Side-chain variants of a minibinder against a Pseudomonas phospholipid transport protein

The target was the phospholipid transport system transporter-binding protein from Pseudomonas. Its site was a mostly helical surface on which leucines and small side chains lay alongside several arginines. Everything said here about binding, structures and outcomes alike, came from computational prediction and was not measured.

Target sequence: MTRGTLREVQSGGLALHGVIDMHVGAELRDAGRRLLAASAGRDVWVDCAAITQSSSVGLSLLLCWLRDARATGKQLQIRNLPDDMRQVAEVYGLLELLPLAD

Starting sequence of the 84-residue binder: MTPFERALRLNRRRVRELIGLARRRAAQLARQGDPAAAGGVRALLRSFRQQAREYRNDPRVFAFLVKDYEQQIEFVFDQAQARR

Computed backbone of the complex, before any changes:
């Protein structure tokens, strides 16, 4: 089980990796906020394809980053949302609020 | 009072309760000599206040986030206690 991380693939392009849980939630929340705000472009994205395990913490991160992007004039896209996060979003009635690519 | 207005009033109460919890946990951690954990709780509180401004008028999103932040604050606190 690999500790969750957030990588900057390019300016405004972020990728989540590993186990996204409470051990990393606060750290990743802050890191993503800073990286999205620092983007040179308006179009930003978070790729979830490398997430190996996630839960409500992952969904919480994405909602926080959606607000952070809006606050700095960015348009966020979420790529490759994992099935377990999609299921959590459906249970809470939040799926339609997420700017999903796929 | 409409159901929507009731939900908004409940959300304001929940904000106050979460702030109180976060402050109590941070103070306890600081008194116990764990300023890193206390700082972590305070950072979660600051993040929560920013999100609450955006989402407090969406009861579903807000209820989810309040629960999530409460759990994360308690997790930070509990991990710090386990290390003692």
């Amino acid at each position: 089980m690999t500790r969750g991380t957030l990588r900057e693939v390019q300016s405004g392009g972020l990728a989540l990796h590993g186990v996204i849980d409470m051990h990393v939630g606060a750290e990743l929340r802050d890191a993503g906020r800073r990286l999205l705000a620092a983007s040179a472009g308006r179009d930003v994205w978070v790729d979830c394809a490398a997430i190996t395990q996630s839960s409500s913490v992952g969904l919480s991160l994405l909602l926080c980053w959606l607000r952070d992007a809006r606050a700095t004039g960015k348009q966020l896209q979420i790529r490759n949302l994992p099935d377990d996060m999609r299921q959590v979003a459906e249970v809470y009635g939040l799926l339609e609020l997420l700017p999903l690519a796929d | 009072m409409t159901p929507f207005e009731r939900a908004l009033r409940l959300n304001r109460r929940r904000v106050r309760e979460l702030i109180g919890l976060a402050r109590r946990r941070a103070a306890q951690l600081a008194r116990q000599g764990d300023p890193a954990a206390a700082g972590g709780v305070r950072a979660l509180l600051r993040s929560f206040r920013q999100q609450a401004r955006e989402y407090r008028n969406d009861p579903r999103v807000f209820a989810f986030l309040v629960k999530d932040y409460e759990q994360q604050i308690e997790f930070v606190f509990d991990q710090a206690q386990a290390r003692r």

The starting binder met the target with its second and third helices. On helix 2, Q51, E54 and Y55 gathered around target R67. On helix 3, V61 and F64 lay against target L94, D68 and Q72 made polar contacts with target R29, and Q71 and F75 reached target loop residue M22. Each step was made on the best design so far and compared with it.

Step 1 was Q72D in binder helix 3, and the calculation disfavored it. The glutamine had formed a hydrogen bond with target R29, whereas the aspartate variant could not be placed reliably on the target. Although aspartate can pair with arginine, it may have been too short here. Q72 was retained.

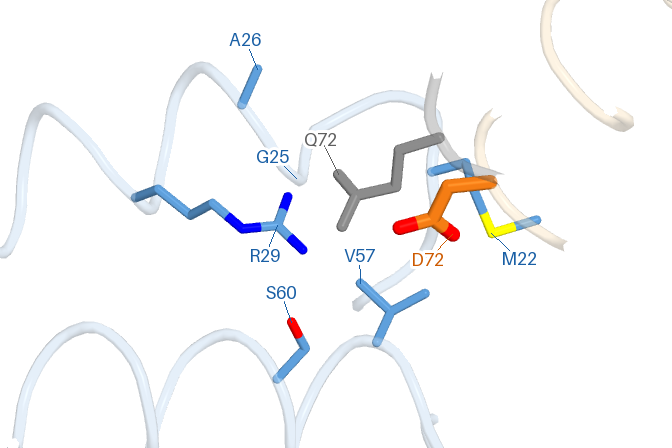
Binder swap Q72D near target M22, R29, V57 and S60, with the old side chain gray, the new one orange and target residues blue. The close-ups each come from a single predicted structure, whose polar contacts are dashed; the description keeps to bonds found in a majority of the models.

Step 2 combined K67R, Q71K and F75Y in helix 3; the modelled interaction got weaker, and the swaps were dropped. Binder K67 had grazed target Y92, Q71 had rested on target M22, and F75 had covered target M22 and H23. The variant had no dependable binding arrangement. Extra charge or a hydroxyl beside the methionine might have been unsuitable, but no single swap could be blamed.

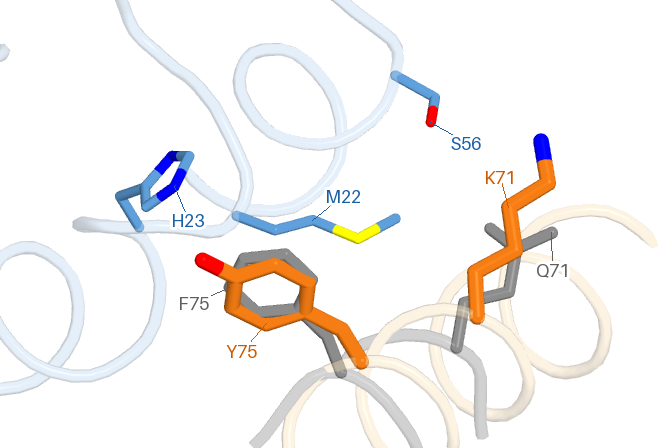
Binder swaps F75Y and Q71K with target M22, H23 and S56.

In step 3, Q51L in helix 2 was computed to be highly favorable and was carried forward. The glutamine had lain against target C64 and R67, and the leucine kept both contacts while also reaching target L63. A nonpolar side chain probably suited this patch because it could be buried without leaving an amide short of hydrogen bonds. Elsewhere, binder Q50, Y55 and R60 gained packing against target R67, L97 and Y92, respectively.

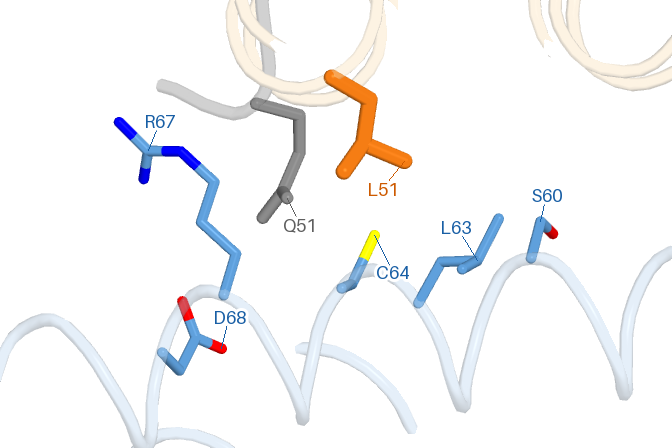
Binder swap Q51L with target S60, L63, C64 and R67.

Step 4 paired S47D in helix 2 with Y69F in helix 3, and the modelled interaction got stronger. The serine had only brushed target R29 and C64, but the aspartate formed salt bridges with target R29 and R67 and lay against C64. Binder residue 69 touched the target lightly with or without its hydroxyl, while binder Q72 gained a hydrogen bond to target S60. Charge pairing was a plausible explanation, although the swaps were not separated. Both were kept.

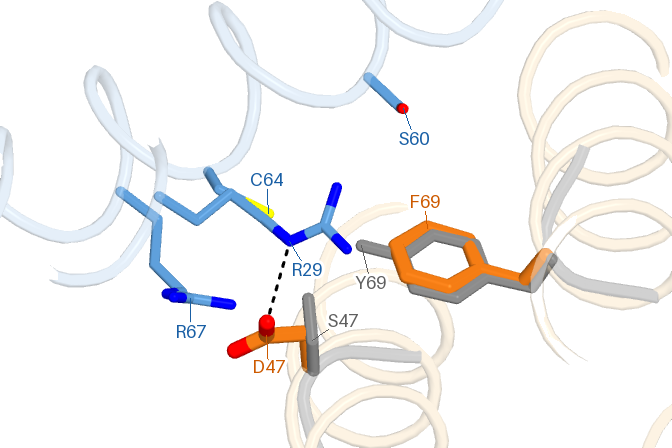
Binder swaps S47D and Y69F with target R29, S60, C64 and R67.

E54K in helix 2, tried in step 5, was strongly disfavored by the calculation and was discarded. The glutamate had made a salt bridge with target R70, and with lysine no reliable complex was predicted. Reversing the charge presumably turned attraction into repulsion beside target R67 and R70.

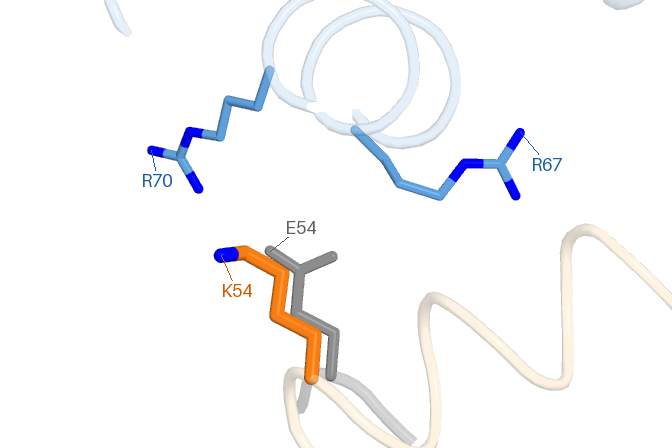
Binder swap E54K with target R67 and R70.

Step 6 introduced Q72I in helix 3, which was computed to be very unfavorable. The glutamine had touched target M22 and V57 while hydrogen bonding to target R29 and S60. The variant's position on the target was uncertain, but an isoleucine side chain could have made neither bond, which likely mattered. The glutamine stayed.

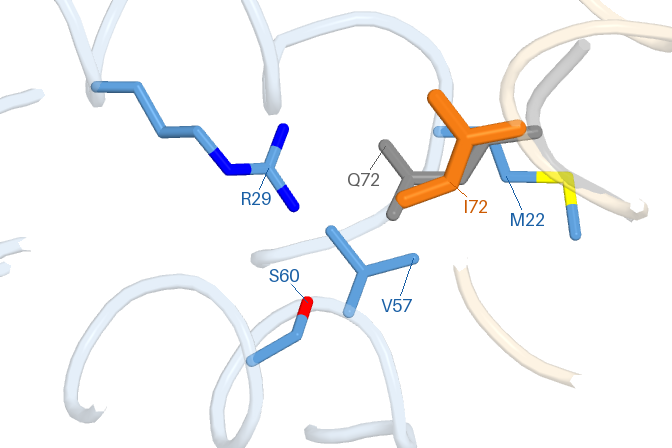
Binder swap Q72I with target M22, R29, V57 and S60.

Step 7 made D58K in the loop between helices 2 and 3, and the calculation favored it. The aspartate had made no consistent contact, whereas the lysine lay against target L97. Its long hydrocarbon stem may have helped, as may the removal of a negative charge near target E96. Target R67 also switched its salt bridge from binder D47 to E54, and binder Q72 lost its bond to target R29. This became the best design so far.

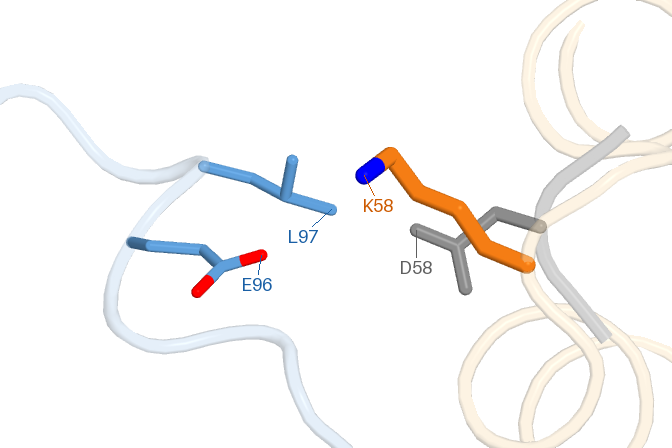
Binder swap D58K with target E96 and L97.

In step 8, Q50A in helix 2 left the modelled interaction about the same and was not adopted. The glutamine had leaned on target R67, which the alanine scarcely reached. That contact apparently contributed little, perhaps because binder L51 and E54 already engaged the same arginine.

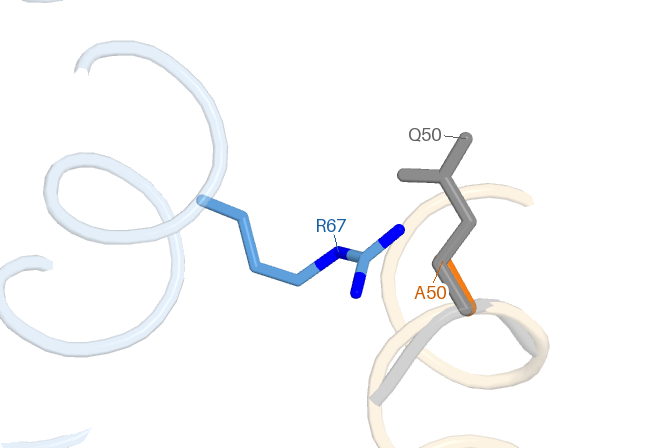
Binder swap Q50A with target R67.

Step 9 joined E54T in helix 2 with F64W and L65P in helix 3, and the modelled interaction got much weaker. Binder E54 had paired with target R67 and R70, F64 had nestled among target S56, L59, S60, Y92 and L94, and L65 had skimmed target L63. The variant gave no trustworthy complex and was set aside. Any of the swaps could have been responsible, since threonine removed a charge, tryptophan might have overfilled the pocket, and proline tends to break helices.

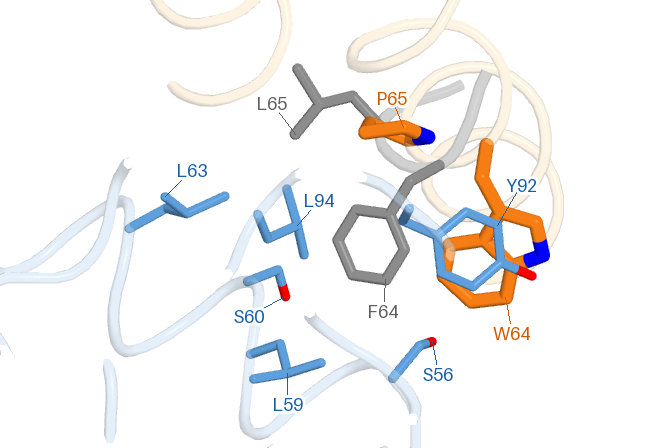
Binder swaps F64W and L65P, laid onto the earlier design's pose, with target S56, L59, S60, L63, Y92 and L94.

D68M and F75A, both in helix 3, made up step 10 and were together computed to be highly unfavorable. Binder D68 had hydrogen bonded to target S56, S60 and the backbone of V57, but methionine merely touched S56. At binder position 75, alanine kept contact with target M22 and lost H23. The missing polar bonds and the missing ring could both have contributed, and neither swap was kept.

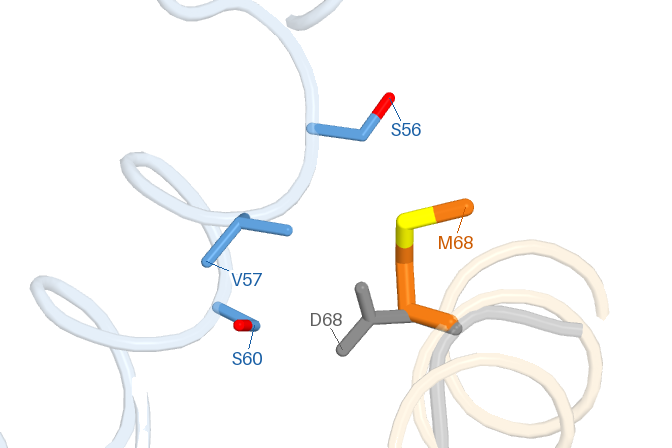
Binder swap D68M with target S56, V57 and S60.

Step 11, E70G in helix 3, was computed to be roughly neutral. Neither residue made lasting contact with the target, though binder F69 settled against target S60 in the variant. Glycine generally destabilizes helices, but no net cost was apparent here. E70 remained.

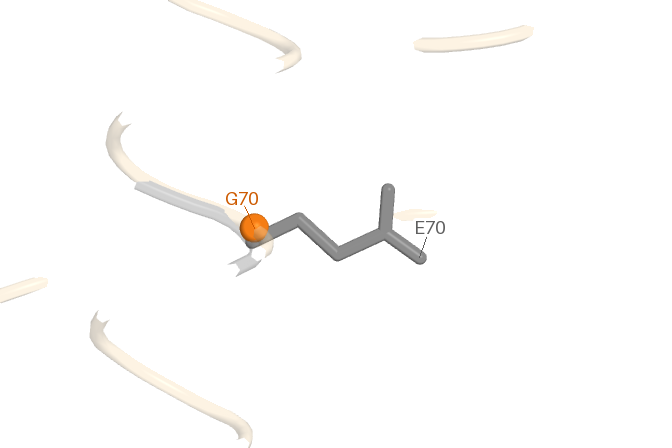
Binder swap E70G, with no target residue close enough to be drawn.

With R46A in helix 2, step 12 produced no clear change in the modelled interaction. Neither arginine nor alanine engaged the target steadily, consistent with a position outside the interface. The best design so far was unchanged.

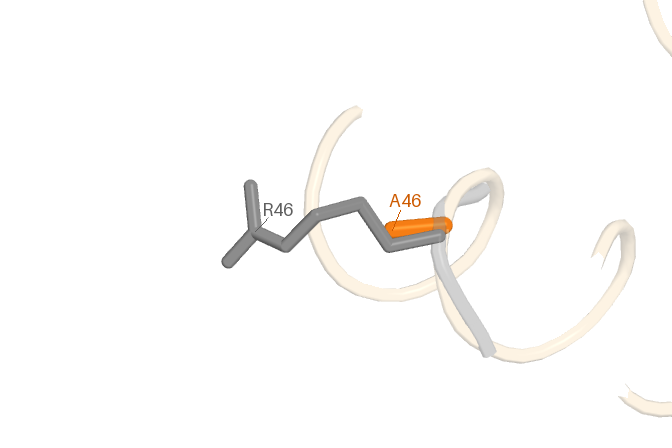
Binder swap R46A, with no target residue near enough to appear.

Step 13 combined K58L in the loop with V61I and F69K in helix 3, a set that the calculation strongly disfavored. Binder L58 hardly reached target L97. Binder I61 kept the valine's contacts with target G93, L94 and L97 but lost its backbone hydrogen bond to target Y92. Binder K69, like the phenylalanine, only grazed target S60 and C64, yet brought a positive charge toward an arginine-rich site. The bonds from binder E54 to target R67 and from binder D68 to target V57 also disappeared. The cost could not be assigned to one swap, and all were dropped.

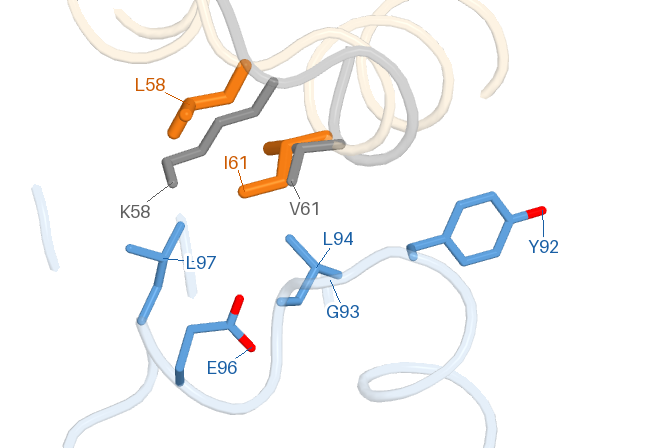
Binder swaps V61I and K58L with target Y92, G93, L94 and L97.

In step 14, R60Y near the start of helix 3 was neither favored nor disfavored by the calculation. Both side chains rested against target Y92, suggesting that an aromatic ring could stand in for the long arginine and that the charge was not essential. R60 was retained.

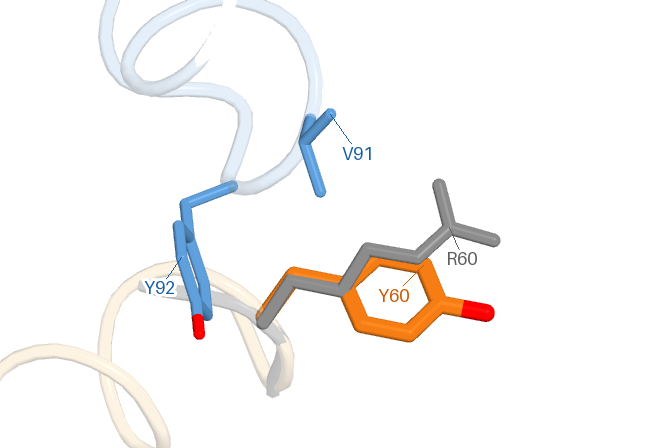
Binder swap R60Y with target V91 and Y92.

Step 15 repeated Q72I, now in the design carrying K58, and the modelled interaction became far weaker. The isoleucine preserved the glutamine's contact with target V57 but not its hydrogen bond to target S60. Because the bond to target R29 was already absent, this pointed to S60 as an important partner. The swap was again rejected.

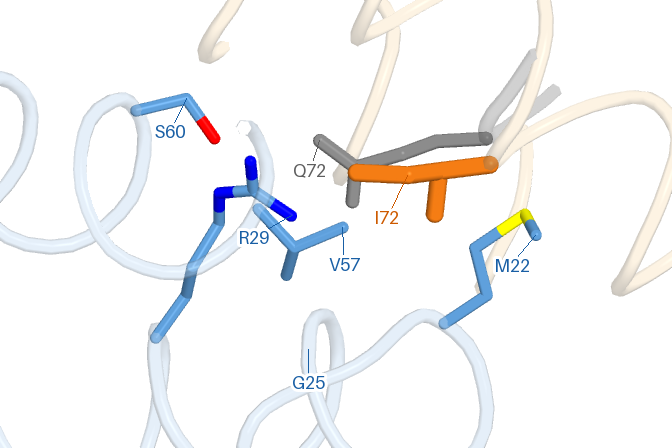
Binder swap Q72I with target M22, G25, R29, V57 and S60.

E54P in helix 2, the swap in step 16, was computed to be unfavorable and was not kept. The salt bridges to target R67 and R70 vanished, proline made no regular contact in their place, and binder D47 came away from target R29 and C64. Both the lost charge and a distortion of the helix could have played a part.

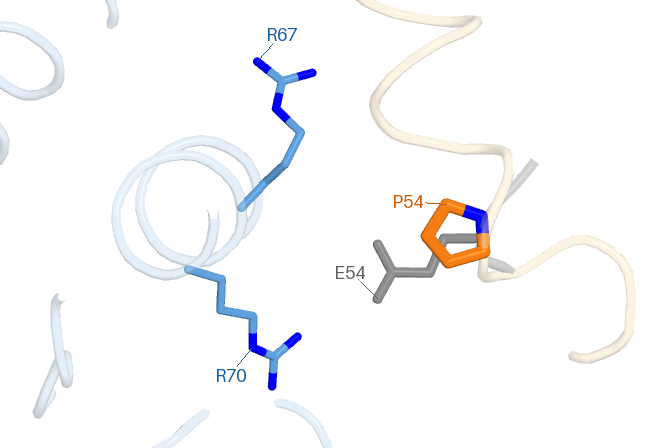
Binder swap E54P with target R67 and R70.

Step 17 brought together R46A and Q50A in helix 2 and F62L in helix 3; the calculation favored the set, and it was carried forward. Binder positions 46 and 62 had no persistent target contact before or after, A50 lay against target R67 as the glutamine had, and binder F69 gained packing against target S60. These contacts did not readily explain the gain. Each alanine swap had been neutral alone, but F62L was never tried alone, so either it or the combination could have been responsible.

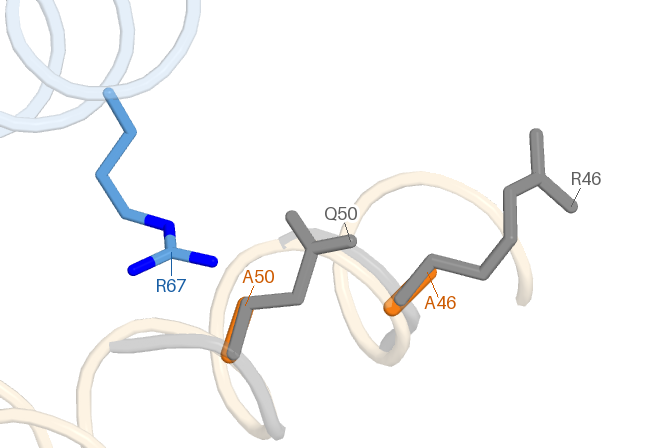
Binder swaps Q50A and R46A with target R67.

Step 18 made K58M in the loop, and the modelled interaction was essentially unchanged. Methionine rested on target L97 just as lysine had. This suggested that a long, flexible side chain, or simply the absence of aspartate, mattered more than a positive charge. K58 stayed.

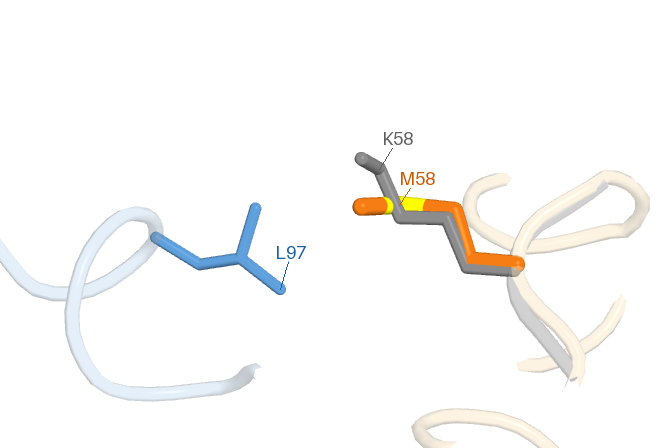
Binder swap K58M with target L97.

The best design overall came from step 17 and carried R46A, S47D, Q50A, Q51L, D58K, F62L and Y69F. It was computed to be far more favorable than the start, and its interface was predicted with confidence.

Final binder sequence: MTPFERALRLNRRRVRELIGLARRRAAQLARQGDPAAAGGVRALLADFRALAREYRNKPRVLAFLVKDFEQQIEFVFDQAQARR

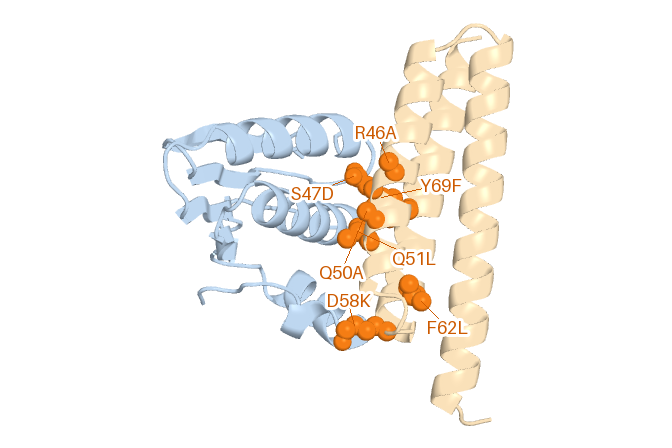
The whole final complex, with the target pale blue, the binder pale orange and the side chains that differ from the start as orange spheres.

Taken together, the predictions favored a binder with a nonpolar center flanked by acidic and hydrogen-bonding residues. Leucine at binder position 51, against target L63, gave the clearest gain from a single swap. Binder Y55, V61 and F64 covered the patch around target Y92, L94 and L97, and binder F75 covered target M22 and H23, although their individual contributions were not isolated. Lysine or methionine suited binder position 58. Among polar residues, the favored designs had binder E54 facing target R67 and R70, and binder Q72 bonded to target S60. Combined swaps also supported aspartates at binder positions 47 and 68, facing target R29 and the target's S56 to S60 stretch, respectively.

Binder positions 46, 50, 60 and 70 tolerated the replacements tried. The predictions argued against lysine or proline at binder position 54 and against isoleucine or aspartate at 72. Less directly, they cautioned against proline within helix 3, a larger ring at 64, a nonpolar residue at 68 and a positive charge at 69.